Designing an antibody Fv against a Geobacillus YozE family protein

A histidine sits in a loop just beyond a helix rich in arginines and aromatic residues, and both chains of our antibody reach toward it. It belongs to our target, a YozE family protein from Geobacillus. None of these antibodies has been made or assayed, so every structure and binding effect is a prediction.

Here is the target: MARSFYRYLLRFRHGCEEDPIVRFANGAYDDHSFPKGSADYEELSGYLEVHSDYLESMVLFDELWEQFLHEA

And here is the starting Fv: VH: EVQLQQSGAELVKPGSSVKISCKTSGDSFTEYPINWVKQSHGKSLEWIGNIFTTFGITRYNQKFKGKATLTVDKSSSTAYIQLNSLTSEDSAVYYCARNDYVDDDGVPEDMAYWGQGTTLTVSS VL: DIVMTQSPASLSASVGDTVTITCRASEFIKNELTWYQQKQGGSPQLLVYAASNLADAVPSRFSGSGSGTQFSLKINRLQPEDFGTYYCQHDYRSTTAFGGGTKLEIK

Predicted starting complex, target first:
Amino acid sequence: MARSFYRYLLRFRHGCEEDPIVRFANGAYDDHSFPKGSADYEELSGYLEVHSDYLESMVLFDELWEQFLHEA
Amino acid sequence: EVQLQQSGAELVKPGSSVKISCKTSGDSFTEYPINWVKQSHGKSLEWIGNIFTTFGITRYNQKFKGKATLTVDKSSSTAYIQLNSLTSEDSAVYYCARNDYVDDDGVPEDMAYWGQGTTLTVSS
Amino acid sequence: DIVMTQSPASLSASVGDTVTITCRASEFIKNELTWYQQKQGGSPQLLVYAASNLADAVPSRFSGSGSGTQFSLKINRLQPEDFGTYYCQHDYRSTTAFGGGTKLEIK
Repeated sequence: MARSFYRYLLRFRHGCEEDPIVRFANGAYDDHSFPKGSADYEELSGYLEVHSDYLESMVLFDELWEQFLHEA
Repeated sequence: EVQLQQSGAELVKPGSSVKISCKTSGDSFTEYPINWVKQSHGKSLEWIGNIFTTFGITRYNQKFKGKATLTVDKSSSTAYIQLNSLTSEDSAVYYCARNDYVDDDGVPEDMAYWGQGTTLTVSS
Repeated sequence: DIVMTQSPASLSASVGDTVTITCRASEFIKNELTWYQQKQGGSPQLLVYAASNLADAVPSRFSGSGSGTQFSLKINRLQPEDFGTYYCQHDYRSTTAFGGGTKLEIK
């Protein structure tokens, strides 16, 4: 099973939607076009800059990306 | 194997507070939430809330807001529930439970790992 | 809030029987329905997730089905170890709730 940012992100779907991390996870889950298999920062950041009605800021994405990398 | 070990039974007086712990082991750190579930004797399960171990994101059942406070200590991989202003209605078994990994098809599981339960008895 | 209605509340059956228990959601929950089994004296255990996927080590005589608002758990060739209480649960969007439970007793 390949590690992907999408699968890491989906863990947060079970939180309170007042939290922007939770809204990001649920938005990505509902987004048919999300690059679900990607572990490439440039691909993901490029996609999110254009397609991210559900992402509060790119800073939020970068913070989650750093945590994804720290998960061994 | 993921395992959840809860603190022992509590016998407490009305009006006091109690803190129940749930230590996780057997896994690399993950971002799956720790849930808390109440089961009064002879009654159904009631979901209390959940908390994520890294970001401290919480979600509460409206019924338990003000009664329960969920916290986590990341360094010990331990989640806590604090129950305040205890009454006999709070006497129950309290479980912690953790969601599991997304399976090979990307389908997330719900509460796959459960603690053994902690019996709380509130008596005067 | 989404209410989960389980039926029946209790059920008596014999070893070898086939039984079906149901869970109805008051609102659409897609396939985000989970079944748990709780044997007397034990913690609940995950049985079925996402309506129809068996959790690890769950015997194939168990099957879950349904989507939307109507869901079922079927147990074929009931075994002595299957007696206990079954709970459904939704975790759809920002809320979650358990059903009231179905107690499966030996006849």

Numbering runs sequentially along each chain. Antibody residues are marked heavy-chain or light-chain, and unmarked ones are the target's. Our histidine is His14, with Arg11, Phe12 and Arg13 just before it. We compare each design with the baseline, the best one so far.

We begin with serine in place of heavy-chain Asp105 and lysine in place of light-chain Asp91. Predicted affinity decreases sharply. The heavy-chain aspartate has no stable contact, but the light-chain one rests against His14 and hydrogen-bonds to it. The variant cannot be placed reliably, so we can only suspect that lysine, long and positive, makes a poor partner for the histidine.

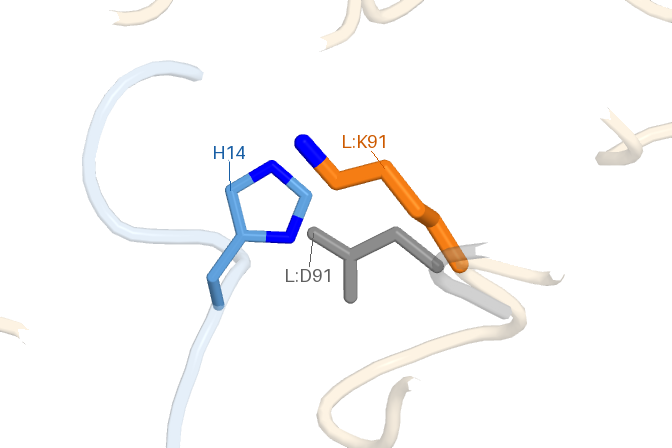
Lysine in place of light-chain Asp91 near His14, with the old side chain gray, the new one orange and the target blue. Each close-up shows one of several predicted models, with close polar atoms joined by dashes; the text counts only contacts that most of the models share.

Next come glutamate in place of heavy-chain Asn50, isoleucine in place of heavy-chain Phe55, and glutamate in place of light-chain Asp91. This is expected to be a much weaker binder. Two of the original residues hydrogen-bond to His14, while the phenylalanine lies against Phe12, Ile21, Leu64 and Gln67. No dependable pose emerges, but longer acids may miss the histidine, and isoleucine may underfill that largely hydrophobic patch.

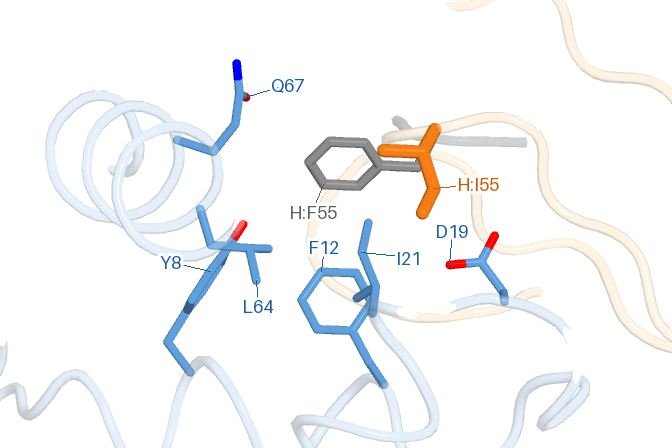
Isoleucine in place of heavy-chain Phe55, overlaid on the earlier pose near Phe12, Ile21, Leu64 and Gln67.

With valine in place of heavy-chain Glu31 and tyrosine in place of heavy-chain Ile57, the design is inferior by the score. Removing the glutamate should ease repulsion from Glu71. The isoleucine, though, nestles among Phe12, Asp19, Ile21 and Val22, where a ring might be too bulky. The binding geometry is uncertain, so that remains conjecture.

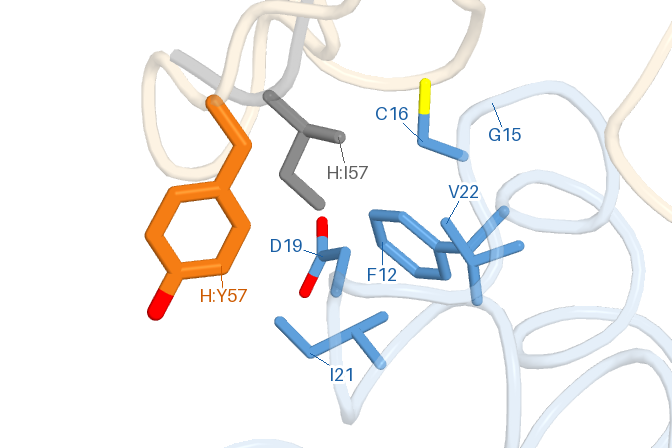
Tyrosine in place of heavy-chain Ile57, with Phe12, Asp19, Ile21 and Val22.

Now take glutamine in place of heavy-chain Ile57 and tyrosine in place of heavy-chain Asp103. The pair is predicted to destabilize the complex greatly. The aspartate's backbone bonds to Arg7, and its charge suits this basic helix. With no trustworthy pose, we can only infer a cost from losing that charge or from putting a polar amide among greasy neighbours.

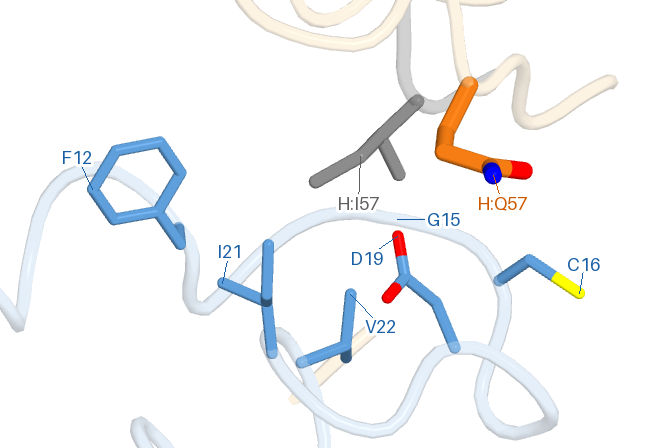
Glutamine in place of heavy-chain Ile57, beside Phe12, Ile21 and Val22.

Staying in the heavy chain, we put leucine in place of Pro33, arginine in place of Asn99 and proline in place of Asp105. Predicted affinity decreases steeply. The first two originals only graze the region around His14, and the third has no lasting partner. Those contacts explain little, and the variant's position is unresolved.

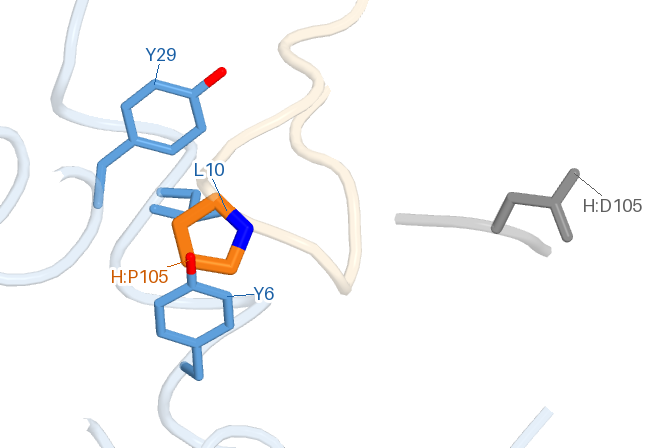
Proline in place of heavy-chain Asp105, overlaid on the earlier pose near Tyr6, Leu10 and Tyr29.

What about serine in place of heavy-chain Glu31, glutamine in place of heavy-chain Asn99, and tyrosine in place of light-chain Glu32? We expect a weaker binder. The light-chain glutamate forms a salt bridge with Arg13, which neutral tyrosine cannot reproduce. That is a plausible cause, though the docking is too uncertain to confirm it.

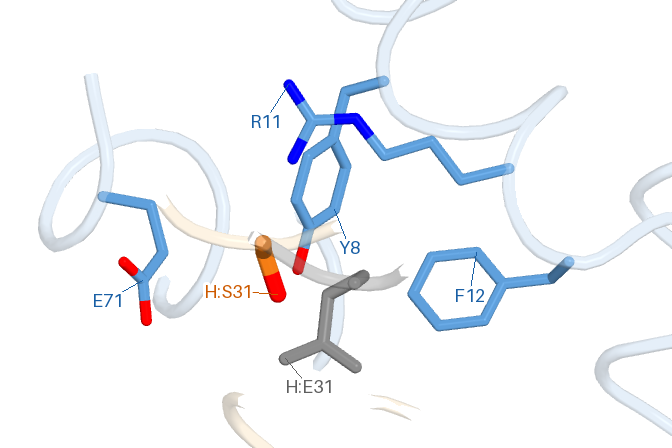
Serine in place of heavy-chain Glu31, with Tyr8, Arg11, Phe12 and Glu71.

The next design has leucine in place of heavy-chain Asn50, glycine in place of heavy-chain Phe52, and lysine in place of light-chain Ser94. It is far inferior by the score. Leucine lacks the amide that bonds to the His14 backbone, and glycine removes a ring lying across Arg11, Phe12 and His14. Both losses probably outweigh the serine's faint contact with Glu17, although no clear pose is found.

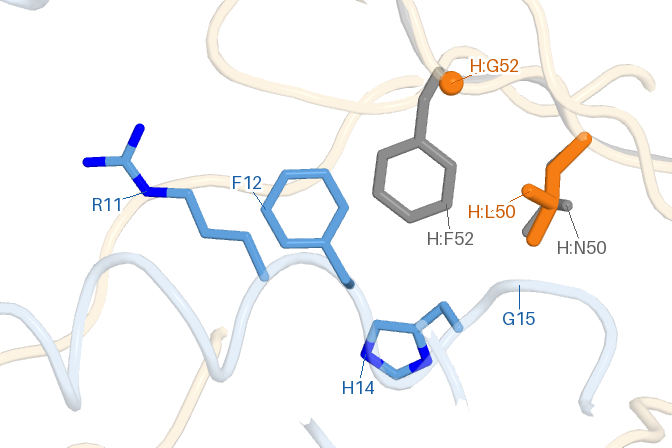
Glycine in place of heavy-chain Phe52 and leucine in place of heavy-chain Asn50, overlaid on the earlier pose near Phe12 and His14.

Back in the heavy chain, consider leucine in place of Phe29, proline in place of Glu31 and leucine in place of Ile57. Together they are predicted to destabilize the complex. The latter two originals touch Phe12, while heavy-chain Phe29 has no regular target contact and may instead support its own loop. The variant's placement is doubtful, leaving the cause open.

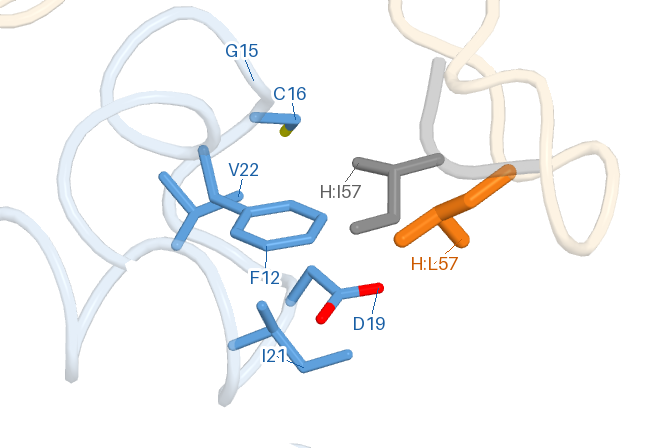
Leucine in place of heavy-chain Ile57, overlaid on the earlier pose near Phe12, Ile21 and Val22.

Another heavy-chain set puts glutamate in place of Thr58, phenylalanine in place of Gly106 and leucine in place of Pro108. Predicted affinity decreases. The threonine just brushes Cys16, the proline brushes Arg13, and the glycine has no consistent partner. Such thin contacts do not account for the loss, and there is no reliable new pose to consult.

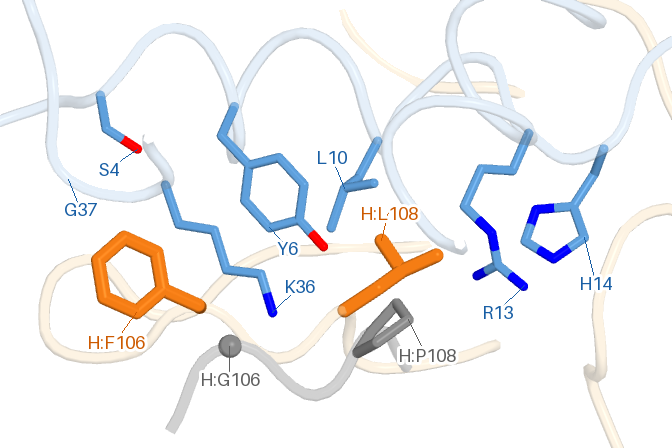
Phenylalanine in place of heavy-chain Gly106 and leucine in place of heavy-chain Pro108, with Tyr6, Leu10 and Arg13.

Again in the heavy chain, we have threonine in place of Glu31, aspartate in place of Tyr101 and glutamine in place of Gly106. This is expected to be a stronger binder. Where glutamate faced the like charge of Glu71, threonine hydrogen-bonds to it and to Tyr8, keeps the Phe12 contact, and adds backbone bonds to Arg11 and Glu71. The aspartate forms salt bridges with Arg3 and Arg11, where tyrosine had no steady partner. The glutamine skims Tyr29, and heavy-chain Tyr32 gains a bond to Arg11. Better charge matching probably helps, and all three mutations enter the baseline.

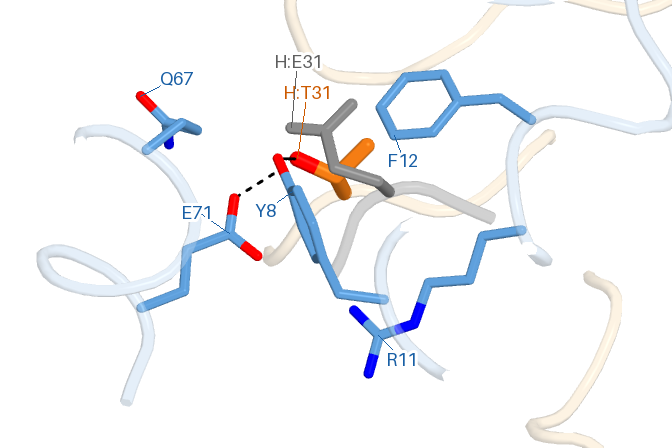
Threonine in place of heavy-chain Glu31, with Tyr8, Arg11, Phe12 and Glu71.

On that heavy chain, we put threonine in place of Ser28, leucine in place of Ile57 and leucine in place of Glu109. Predicted affinity is essentially unchanged, and so are the contacts. Heavy-chain position 28 stays off the target, 57 still meets Phe12, Asp19 and Ile21, and 109 still grazes His14. We keep the baseline.

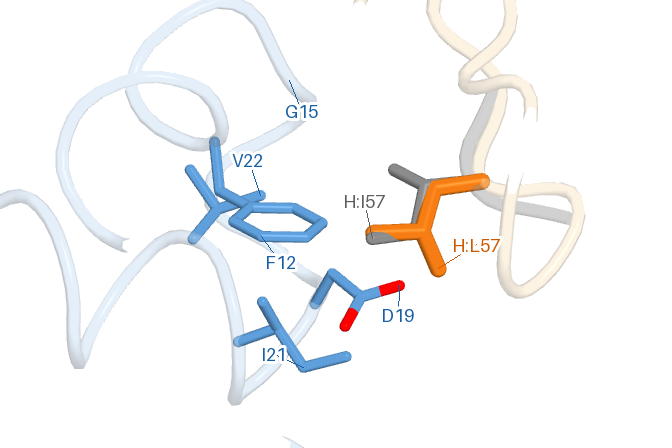
Leucine in place of heavy-chain Ile57, with Phe12, Asp19 and Ile21.

Now the heavy chain takes arginine in place of Tyr32, tryptophan in place of Ile57 and tyrosine in place of Asp105. The design is predicted to destabilize the complex severely. Heavy-chain Tyr32 leans on Arg11 and bonds to it, whereas arginine would bring a like charge. Tryptophan may crowd the isoleucine's niche, and the aspartate's contacts are only glancing. These are guesses, since the variant finds no convincing position.

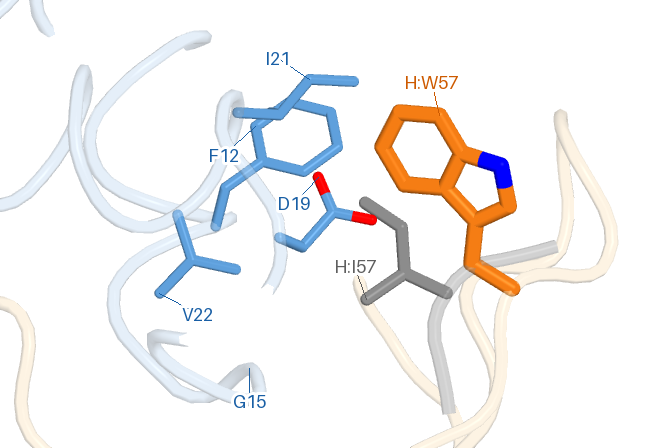
Tryptophan in place of heavy-chain Ile57, overlaid on the earlier pose near Phe12, Asp19 and Ile21.

We turn to asparagine in place of heavy-chain Val102, glycine in place of heavy-chain Val107, and phenylalanine in place of light-chain Ser94. Predicted affinity increases. Serine reaches only Glu17, but the ring also covers Val22 and Asn26, plausibly burying more surface. The asparagine retains valine's backbone bond to Arg7, and the glycine lightly touches Leu10. Light-chain Lys30 bonds to Tyr29 and light-chain Asp91 adds a backbone bond to His14, while heavy-chain Arg59 leaves Cys16. This trio joins the baseline.

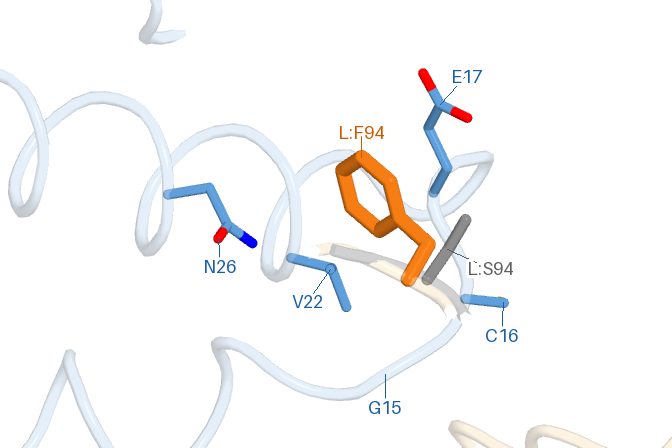
Phenylalanine in place of light-chain Ser94, with Glu17, Val22 and Asn26.

Then we have glutamine in place of heavy-chain Asn99, leucine in place of heavy-chain Glu109, and alanine in place of light-chain Thr96. By the score, it is inferior. None of the originals holds the target steadily, and only the leucine picks up a faint contact, with His14. Elsewhere, heavy-chain Thr31 trades its backbone bonds to Arg11 and Glu71 for other contacts with them, so the effect may be indirect.

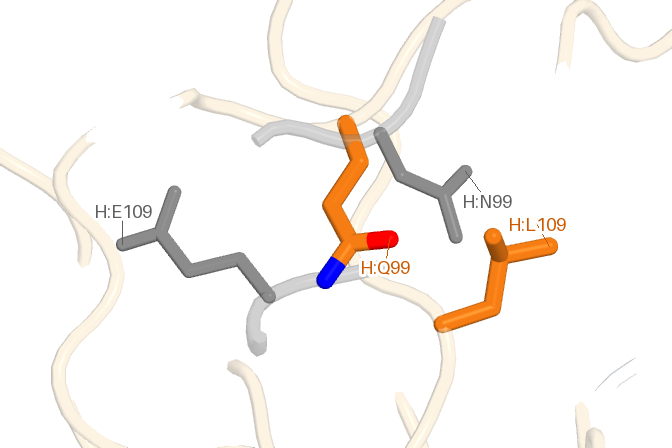
Leucine in place of heavy-chain Glu109 and glutamine in place of heavy-chain Asn99, with the old binder overlaid on the new pose and no target residue near enough to draw.

Histidine in place of heavy-chain Phe52 comes together with serine in place of light-chain Asp91. The result is expected to be a far weaker binder. The new histidine bonds to the backbone of Arg11 and His14 and still touches Phe12 and His14, but no longer presses against Arg11 or Gly15. The serine gives up aspartate's hydrogen bonds and scarcely reaches His14. Apparently the new polar contacts cannot repay those losses.

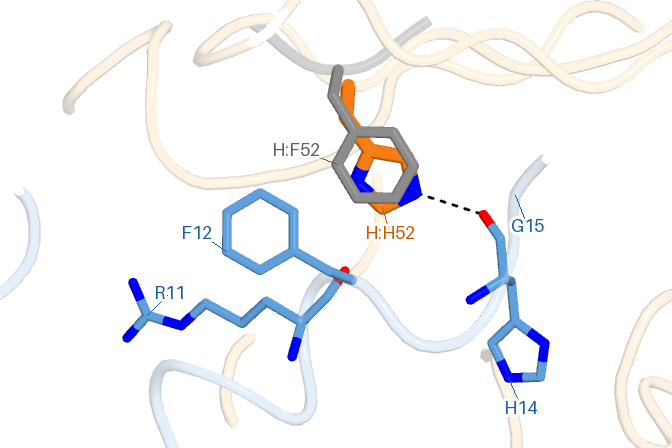
Histidine in place of heavy-chain Phe52, with Arg11, Phe12, His14 and Gly15.

In the heavy chain, take leucine in place of each of Phe29, Ile57 and Glu109. Predicted affinity decreases dramatically. The leucine at 57 keeps Phe12 and Ile21 but loses Asp19 and Val22, and the other two stay clear of the target. Heavy-chain Thr30 and Thr31 both lose contacts with Glu71. The mutations at 57 and 109 appeared in a neutral design earlier, so suspicion falls on losing heavy-chain Phe29 as a loop support, though the baseline differs too.

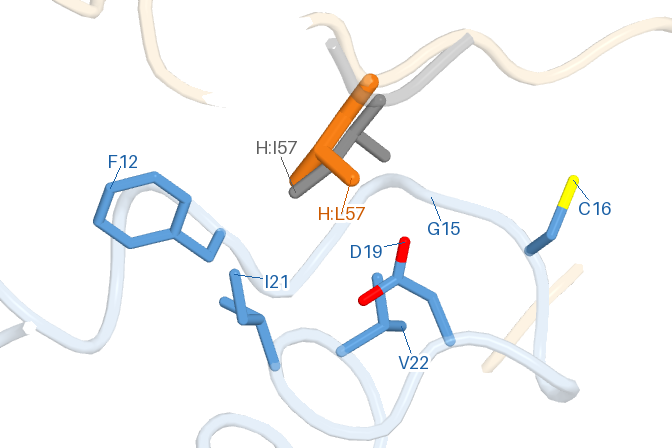
Leucine in place of heavy-chain Ile57, with Phe12, Asp19, Ile21 and Val22.

Now consider glutamine in place of heavy-chain Asn99 with tyrosine in place of heavy-chain Pro108. The pair is predicted to stabilize the complex. Its own contacts do not say why: neither amide engages the target, and the tyrosine merely brushes Arg13 where proline rested on Leu10. However, heavy-chain Asp103 now lies against Arg7 and Arg11 and forms a salt bridge with the latter, even as heavy-chain Thr30 and Thr31 shed some contacts. Perhaps the loop settles differently. We keep both mutations.

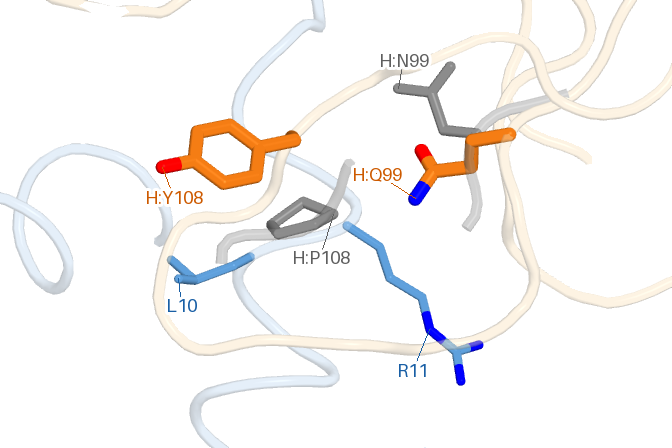
Tyrosine in place of heavy-chain Pro108 and glutamine in place of heavy-chain Asn99, with Leu10 and Arg11.

That is our best design, with a confidently modelled interface and a far higher predicted affinity than the start: VH: EVQLQQSGAELVKPGSSVKISCKTSGDSFTTYPINWVKQSHGKSLEWIGNIFTTFGITRYNQKFKGKATLTVDKSSSTAYIQLNSLTSEDSAVYYCARQDDNDDDQGYEDMAYWGQGTTLTVSS VL: DIVMTQSPASLSASVGDTVTITCRASEFIKNELTWYQQKQGGSPQLLVYAASNLADAVPSRFSGSGSGTQFSLKINRLQPEDFGTYYCQHDYRFTTAFGGGTKLEIK

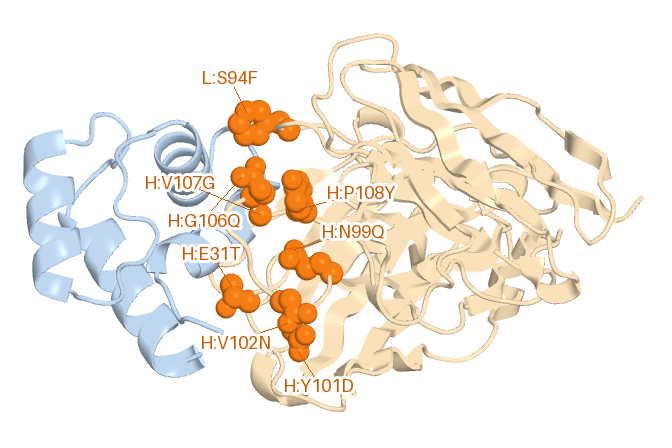
The final complex, with the target pale blue, the binder pale orange and the mutated side chains as orange spheres.

So what does this target want? No mutation is tested alone, so our conclusions are inferences. Around His14, the predictions favor short hydrogen-bonding side chains, heavy-chain Asn50 and light-chain Asp91, alongside heavy-chain Arg59. Around Phe12 and Ile21, they favor phenylalanines at heavy-chain 52 and 55 and a branched aliphatic residue, preferably isoleucine, at 57. A phenylalanine at light-chain 94 extends the packing to Val22 and Asn26.

For the target's arginines, they favor acids: heavy-chain Asp103 at Arg11, heavy-chain Asp105 at Arg7 and light-chain Glu32 at Arg13. Heavy-chain Asp101 arrives with a gain, though its salt bridges do not persist in the final model. Near Glu71 they favor neutral threonine at heavy-chain 31, and near Tyr29 polar partners, heavy-chain Gln106 and light-chain Lys30.

They disfavor designs that replace the short partners of His14, shrink the central phenylalanines, put a ring or an amide at heavy-chain 57, or bring positive charge toward Arg11. They also favor leaving heavy-chain Phe29 alone, even though it makes no steady contact with the target.